# A minibinder at the surface of YhcF

A phenylalanine projects from a helix of YhcF, a GntR-family DNA-binding transcriptional regulator from Eubacteriales. The site around its ring mixes hydrophobic side chains with charged residues and exposed loop backbone, and an 80-residue minibinder is modelled against it.

The target sequence is: MEFRTDIPIYRQIATSIKEQIASGCLHPGDKLLSVREYSVFYEVSALTIQRAMQLLDREGVIHSQKGVGSFVKDGAGEIVKKDMVARLVKEFVTSMKNTGASKDEIMKLVEREAGEQEYDGT

The starting binder is: PEELSREEYIREFLKIYDEAERKGLGSEEIAFAFMAVLQRYAAPSPAEKREIKEIRLEALLAHNRGGVAEGKRYLESKLQ

In silico complex, binder last:
């Protein structure tokens, strides 16, 4: 995985795992890969994976059972969805401001795009 | 390095699962073997390489759910 330099690597790994939950790759109750397996997959130290897992635990996304592993919590999908939506909105607004768009211009564009809808095909 | 198509990568992963069944390899040994395939071979494009890495991840997660059989079923579904 190629990491951004402006965000700590362990936070990017935690986000990647949340995306796996959002996409349906990981379901509530599923066992996560081991620290060693994630270390191989992400090409980072075990310590970095442990930090990512601790963050996910603190956010209520996973829980650990000593000697067994880490598992996706019930309700993780709602937490992940909320975090993902907030991140997307923040990134969108930041990008639009960087183009010189005003608040009113941003709101207009969003209103137009959101107003488009599929007809009930009959 | 020798270039493998998407389907050839998936078949290499399936061969690793077949060996794992014969030799009793664990999930971490399988993960290292998958990495070795990715290090040894090239893909036709960066986009295809990313897809193969995602397939590897999903296979390993499927293996966590239901063992080698589940990992194999996942990989076979990606062939068609």
């Amino acid at each position: 995985m190629e990491f951004r330099t402006d965000i700590p690597i362990y936070r990017q790994i935690a986000t990647s795992i949340k995306e796996q939950i959002a996409s349906g790759c990981l379901h509530p109750g599923d066992k996560l890969l081991s620290v060693r397996e994630y270390s191989v997959f992400y090409e980072v130290s075990a310590l970095t994976i442990q930090r990512a897992m601790q963050l996910l635990d603190r956010e209520g996304v996973i829980h650990s059972q000593k000697g067994v592993g880490s598992f996706v919590k019930d309700g993780a999908g709602e937490i992940v969805k909320k975090d993902m939506v907030a991140r997307l909105v923040k990134e969108f607004v930041t990008s639009m401001k960087n183009t010189g768009a005003s608040k009113d211009e941003i709101m207009k564009l969003v209103e137009r795009e959101a107003g488009e809808q599929e007809y009930d095909g009959t | 390095p020798e270039e493998l198509s998407r389907e050839e990568y998936i078949r290499e992963f399936l061969k690793i699962y077949d060996e794992a069944e014969r030799k009793g390899l664990g999930s971490e040994e399988i993960a290292f073997a998958f990495m070795a395939v990715l290090q040894r071979y090239a893909a036709p494009s960066p986009a295809e390489k990313r897809e193969i890495k995602e397939i590897r991840l999903e296979a390993l997660l499927a293996h966590n759910r239901g063992g080698v059989a589940e990992g194999k079923r996942y990989l076979e579904s990606k062939l068609q």

The binder's second helix faces target Ser34, Arg36, Glu37 and Val40. Its third runs from that phenylalanine, Phe41, to the target loop spanning Cys25 to Leu33. All structures and outcomes here are computed predictions, untested by experiment. Each mutant is made from the running best, and edited positions always belong to the binder.

## The two contact helices

The first mutant combines Glu28 to His with Leu57 to Glu, and the predicted outcome is a large loss of affinity. In helix 2, Glu28 hydrogen-bonds to target Ser34 and forms a salt bridge with target Arg36, while in helix 3 Leu57 rests against target Gln20 and Phe41. The mutant cannot be placed reliably, so either the lost charge pair or an acid at a hydrophobic contact could be responsible.

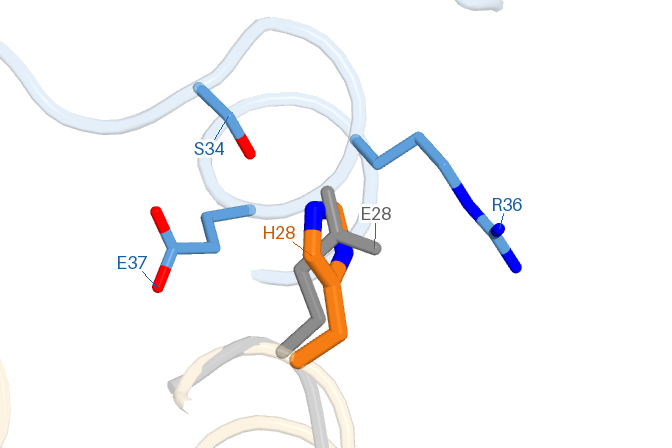
Glu28 to His, laid onto the earlier pose, with the old side chain gray, the new one orange and target Ser34, Arg36 and Glu37 blue. Dashes in these pictures mark polar contacts in a single prediction; the text counts only contacts that most of the models share.

With Leu61 to Tyr, the binder is expected to outbind the running best by a wide margin. Leucine, on helix 3, touches target Leu26 and Leu33. Tyrosine keeps those contacts, reaches target Cys25 and hydrogen-bonds to target Gln20 and Tyr38, apparently suiting a hydrophobic patch with a polar rim. Tyr61 is carried forward.

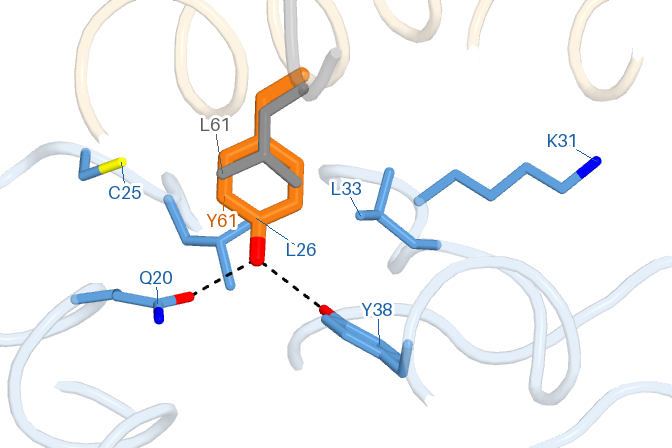
Leu61 to Tyr, among target Gln20, Cys25, Leu26, Leu33 and Tyr38.

Applied together, Tyr61 to Phe and Arg65 to Gln are predicted to disfavor binding strongly. One removes the hydroxyl that bonds to target Gln20 and Tyr38, the other the charge that pairs with target Asp30. No dependable pose emerges, and the cost cannot be divided between them.

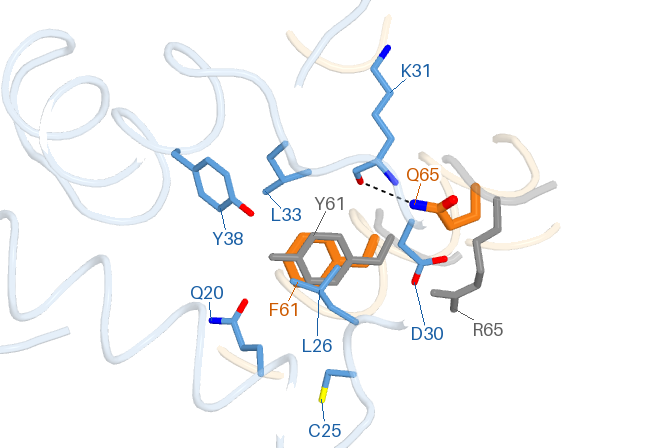
Tyr61 to Phe and Arg65 to Gln, with target residues including Gln20, Asp30 and Tyr38.

Glu54 to Arg with His63 to Tyr is a computed improvement on the running best. Neither helix 3 position holds a steady target contact before or after, so the contacts do not explain the gain. Both edits are kept.

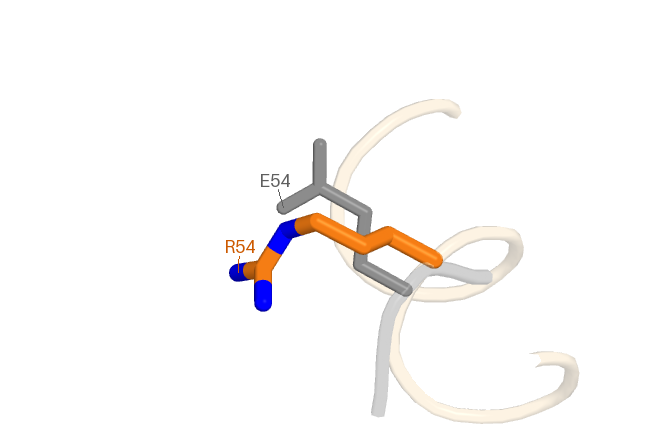
Glu54 to Arg, with no target residue close enough to draw.

## Along the target loop

Relative to the running best, Asn64 to Ala makes the modelled interaction much weaker. The asparagine hydrogen-bonds to the backbone of target Lys31, whereas alanine only grazes target Lys31 and Leu33. Binder Glu28 also loses target Ser34 and Glu37, suggesting that the amide helps seat both helices.

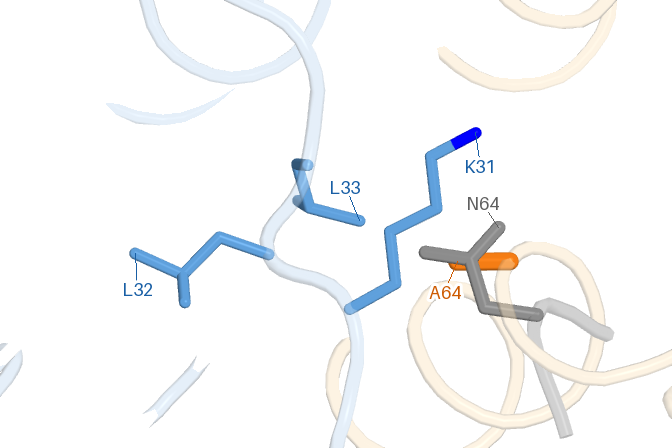
Asn64 to Ala, beside target Lys31, Leu32 and Leu33.

For Glu28 to Gln, the prediction is a loss of affinity. Glutamine hydrogen-bonds to target Arg36, and a backbone hydrogen bond links it to target Glu37, but the bond to target Ser34 goes and binder Ala31 leaves Glu37. Since the shapes are nearly identical, the carboxylate itself probably matters.

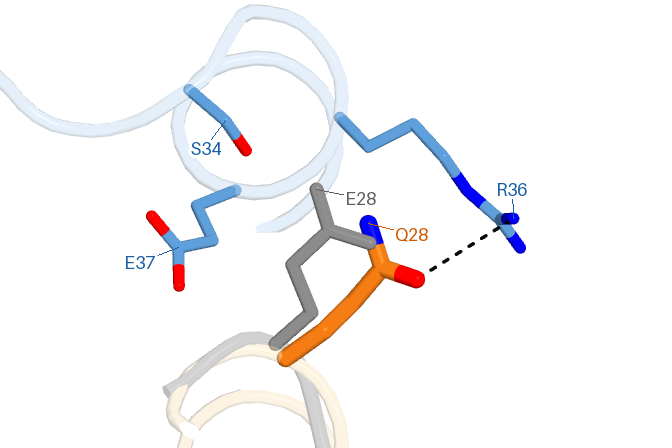
Glu28 to Gln, facing target Ser34, Arg36 and Glu37.

A binder carrying Leu57 to Val and Glu58 to Tyr is expected to underperform the running best. Valine keeps target Phe41 but trades Gln20 for Leu33, while tyrosine adds target Gln20 to the existing Cys25 contact. Other contacts form, but binder Ser27 and Glu28 lose their hydrogen bonds to target Glu37 and Ser34, so repacking helix 3 may unsettle helix 2.

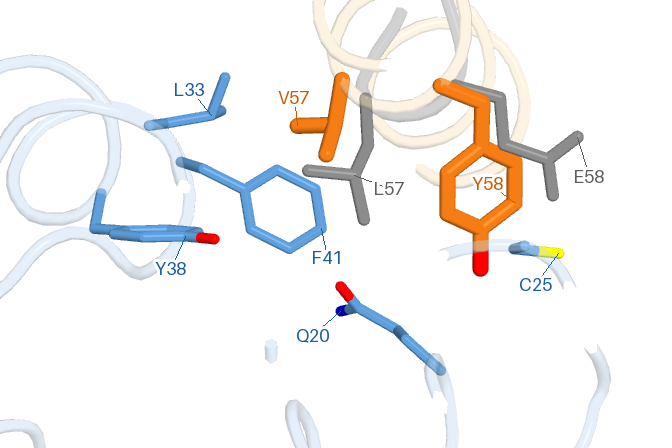
Leu57 to Val and Glu58 to Tyr, with target Gln20, Cys25, Leu33, Tyr38 and Phe41.

## Around target Phe41

Applied to the running best, Arg56 to Ile is predicted to favor binding. Both side chains lie against target Phe41, but with isoleucine, binder Met35 and Lys53 reach the ring too. A compact hydrophobe plausibly lets its neighbors close in better than a long, charged arginine does. Ile56 is carried forward.

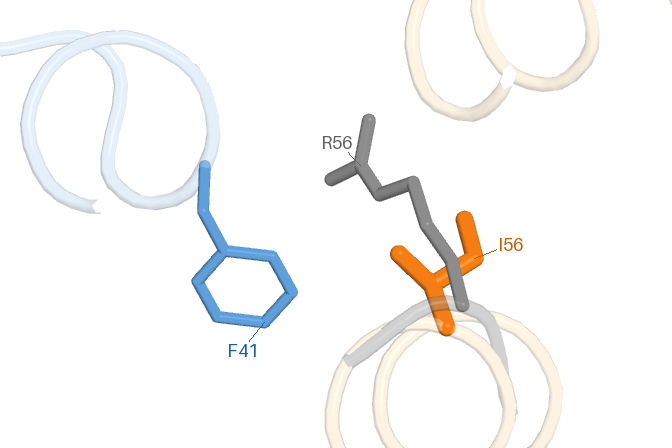
Arg56 to Ile, against target Phe41.

Met35 to Ile brings essentially no computed change from the running best. Either residue covers target Val40 and Phe41 from helix 2. Binder Phe32 picks up target Arg36 and Val40 without evident benefit, and methionine stays.

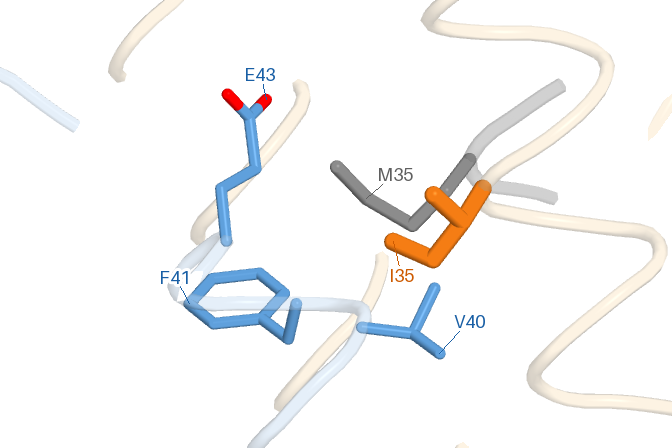
Met35 to Ile, near target Val40, Phe41 and Glu43.

Together, Arg54 to Glu and Ile56 to Arg make the predicted interaction weaker. In the current running best, Arg54 hydrogen-bonds to target Ser23, which glutamate does not do. Arg56 still touches target Phe41, but binder Met35 and Lys53 withdraw from it. That mirrors the earlier result at position 56, though the share belonging to position 54 remains unknown.

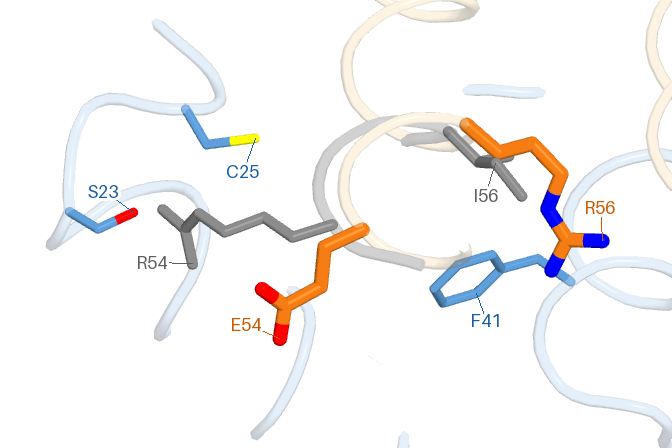
Arg54 to Glu and Ile56 to Arg, with target Ser23, Cys25 and Phe41.

## The face of helix 3

For Tyr61 to Pro, the predicted outcome is a large loss of affinity. Of the tyrosine's partners, proline retains only target Leu26, and binder Ser27 and Glu28 lose their hydrogen bonds as well. Proline also lacks a backbone NH and may distort the helix.

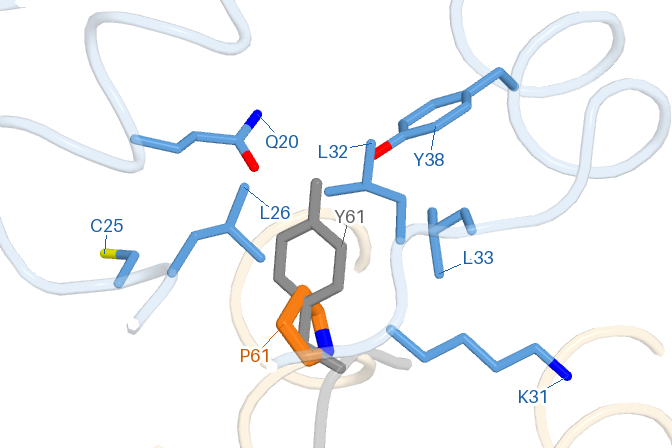
Tyr61 to Pro, among target Gln20, Cys25, Leu26, Leu33 and Tyr38.

With Lys53 to Leu, the binder is expected to track the running best closely. Leucine keeps the contact with target Phe41 and adds target Met1. Lysine's methylene groups presumably supply enough hydrophobic surface already, and lysine remains.

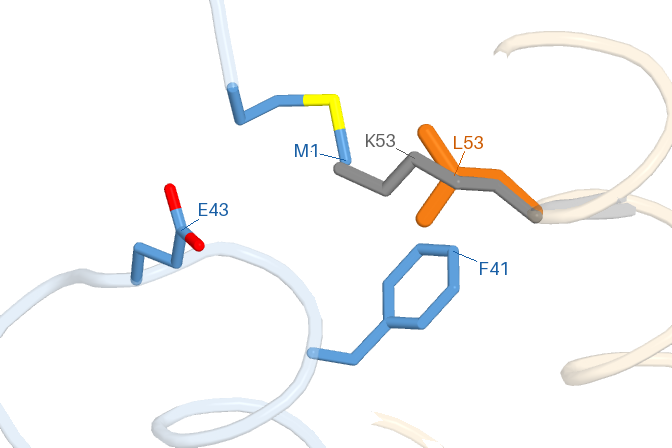
Lys53 to Leu, near target Met1, Phe41 and Glu43.

Applied as a pair, Phe32 to Ile and Leu60 to Phe disfavor binding in the model. Isoleucine settles against target Val40, which the old ring only brushes, and Phe60 extends beyond target Leu33 to Glu37 and Phe41. However, binder Glu28 and Ala31 both leave target Glu37, and the bond to target Ser34 breaks. The added packing seems to displace more useful contacts, though neither edit is tested alone.

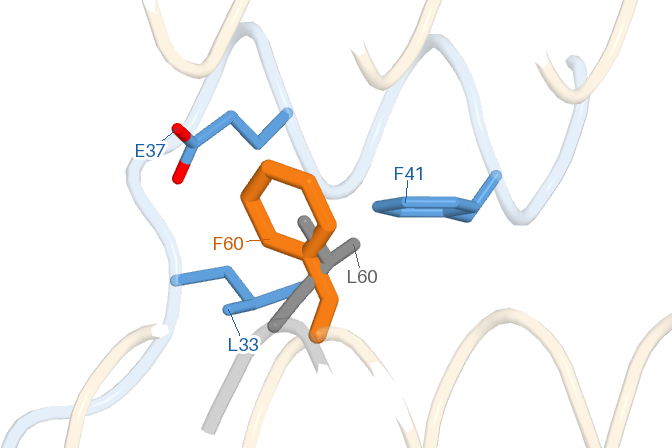
Leu60 to Phe, with target Leu33, Glu37 and Phe41.

## The charged edges

Glu28 to Lys is a predicted step back from the running best. Lysine still lies along target Arg36, but the salt bridge and the hydrogen bond to target Ser34 are gone. Taken with the glutamine mutant, this suggests that the spot prefers an acid.

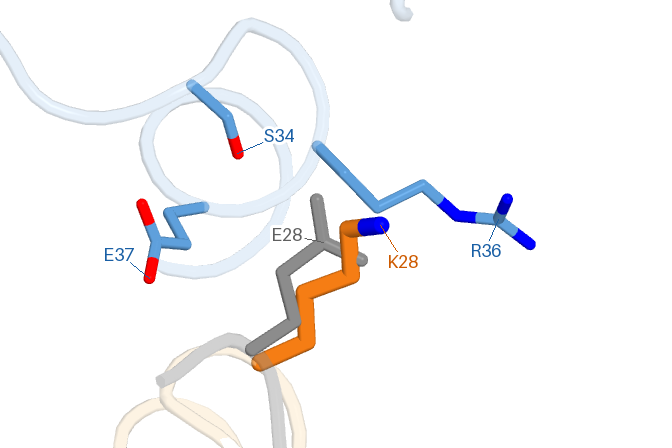
Glu28 to Lys, facing target Ser34, Arg36 and Glu37.

Relative to the running best, Ser27 to Arg with Lys53 to Phe makes the computed interaction far weaker. Arginine replaces serine's hydrogen bond to target Glu37 with a salt bridge, but brings its positive charge near target Lys31. Phe53 adds target Tyr42 to the Phe41 contact, while binder Glu28 loses target Ser34 and binder Leu57 loses target Gln20. Repulsion, or bulk at either position, could be the cause.

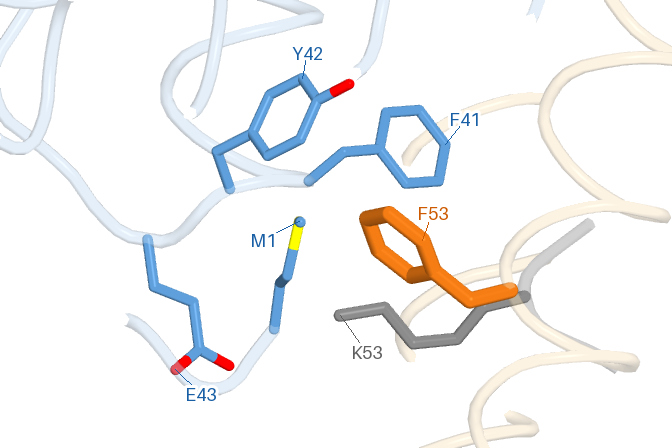
Lys53 to Phe, near target Met1, Phe41, Tyr42 and Glu43.

For Glu58 to Arg with Arg65 to Lys, the prediction is about the same affinity. Position 58 touches target Cys25 with either charge, and lysine preserves the salt bridge to target Asp30. Both roles appear to survive, but neither edit is adopted.

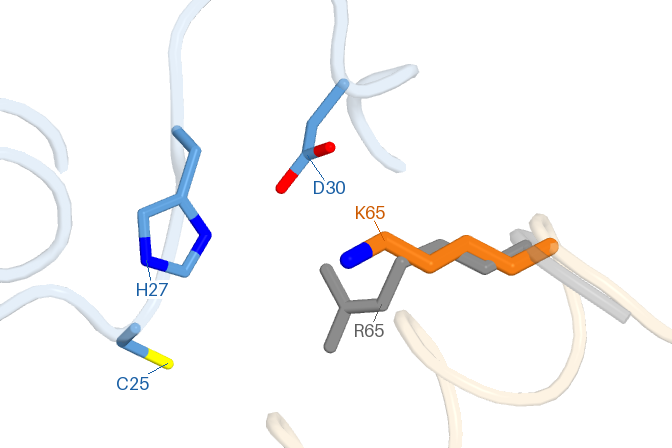
Arg65 to Lys, beside target Cys25, His27 and Asp30.

With Leu57 to Glu and Asn64 to Arg, the binder is expected to fall far short of the running best. Glu57 keeps leucine's partners and hydrogen-bonds to target Tyr42, but sets a charge against target Phe41. Arg64 pairs with target Glu37, yet gives up the backbone bond to target Lys31 and approaches that residue's positive charge. Either change could outweigh the new polar contacts.

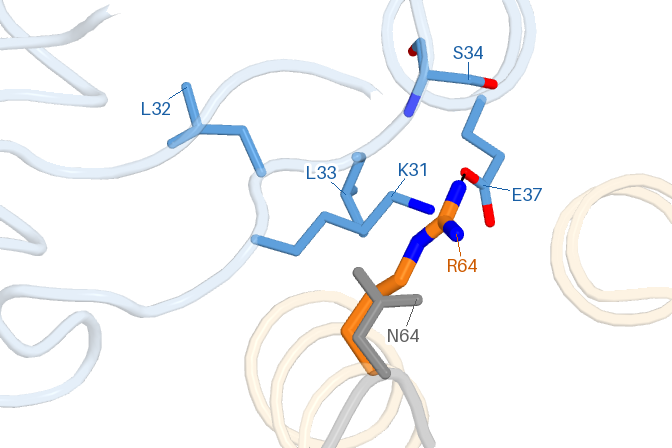
Asn64 to Arg, with target Lys31, Leu32, Leu33, Ser34 and Glu37.

## Across the target helix

Applied to the running best, Leu60 to Tyr is predicted to disfavor binding strongly. Leucine contacts only target Leu33, while tyrosine also reaches target Phe41 and hydrogen-bonds to target Glu37. As in the Phe60 mutant, binder Glu28 and Ala31 lose target Glu37 and the bond to target Ser34 disappears, so a ring here probably crowds helix 2.

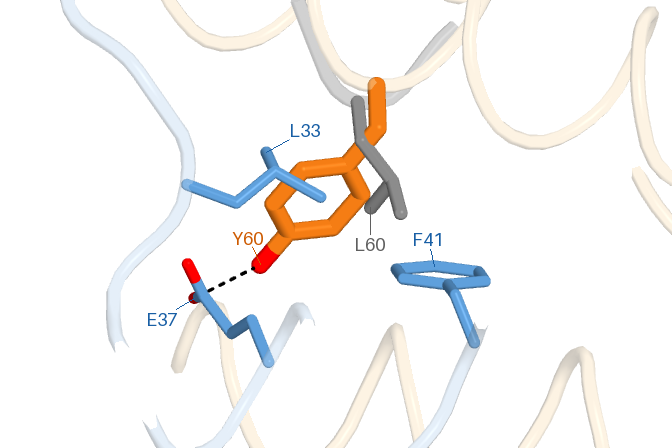
Leu60 to Tyr, with target Leu33, Glu37 and Phe41.

Met35 to Leu comes out roughly level with the running best in predicted binding. Leucine covers target Val40 and Phe41 as methionine does, while contacts elsewhere are both gained and lost. The position seems tolerant of aliphatic shapes, and methionine is retained.

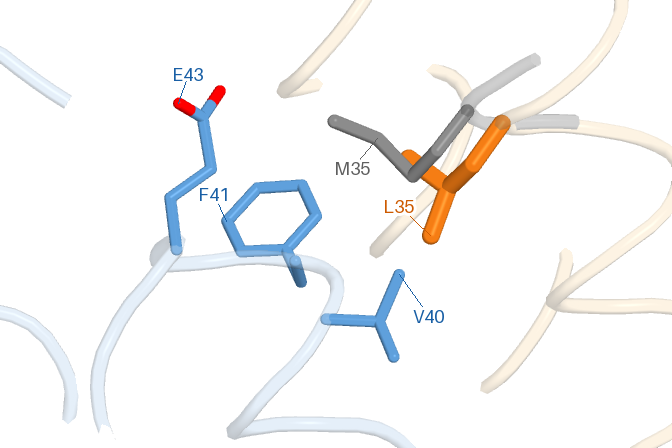
Met35 to Leu, near target Val40, Phe41 and Glu43.

## The whole interface

The best design overall carries Glu54 to Arg, Arg56 to Ile, Leu61 to Tyr and His63 to Tyr, and is predicted to bind far better than the start.

Its sequence is: PEELSREEYIREFLKIYDEAERKGLGSEEIAFAFMAVLQRYAAPSPAEKREIKRIILEALYAYNRGGVAEGKRYLESKLQ

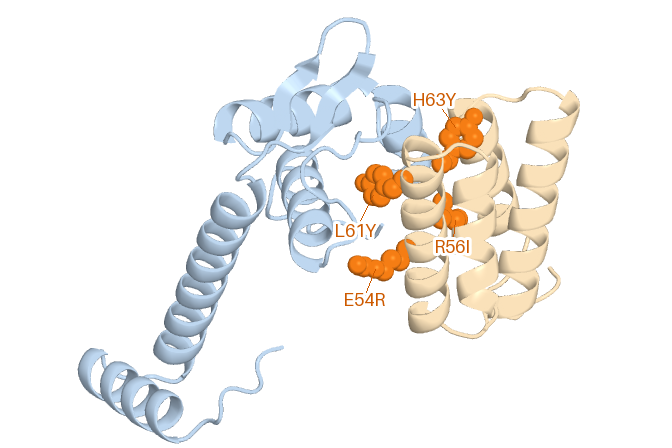
The final complex, with the target pale blue, the binder pale orange and side chains that differ from the start as orange spheres.

The predictions favor a tyrosine at binder position 61, its ring against target Cys25, Leu26 and Leu33 and its hydroxyl reaching target Gln20 and Tyr38. Around target Phe41 they favor aliphatic surface from the binder: isoleucine at 56, leucine at 57, and methionine, isoleucine or leucine at 35. Lysine and leucine serve about equally at 53.

The favored polar residues on the binder are Glu28 for target Ser34 and Arg36, and Asn64 for the backbone of target Lys31. Serine at 27, arginine at 54 and a positive charge at 65, opposite target Asp30, also fit, though the evidence for these, as for Leu57, comes only from paired edits.

The models argue against proline at 61, an aromatic ring in place of leucine at 60 and loss of the acid at 28, and more tentatively against an acid at 57 or an arginine near target Lys31. Several mutants gain contacts yet are predicted to bind worse, often as the bond from binder Glu28 to target Ser34 breaks, so added packing is most promising where it leaves that polar contact in place.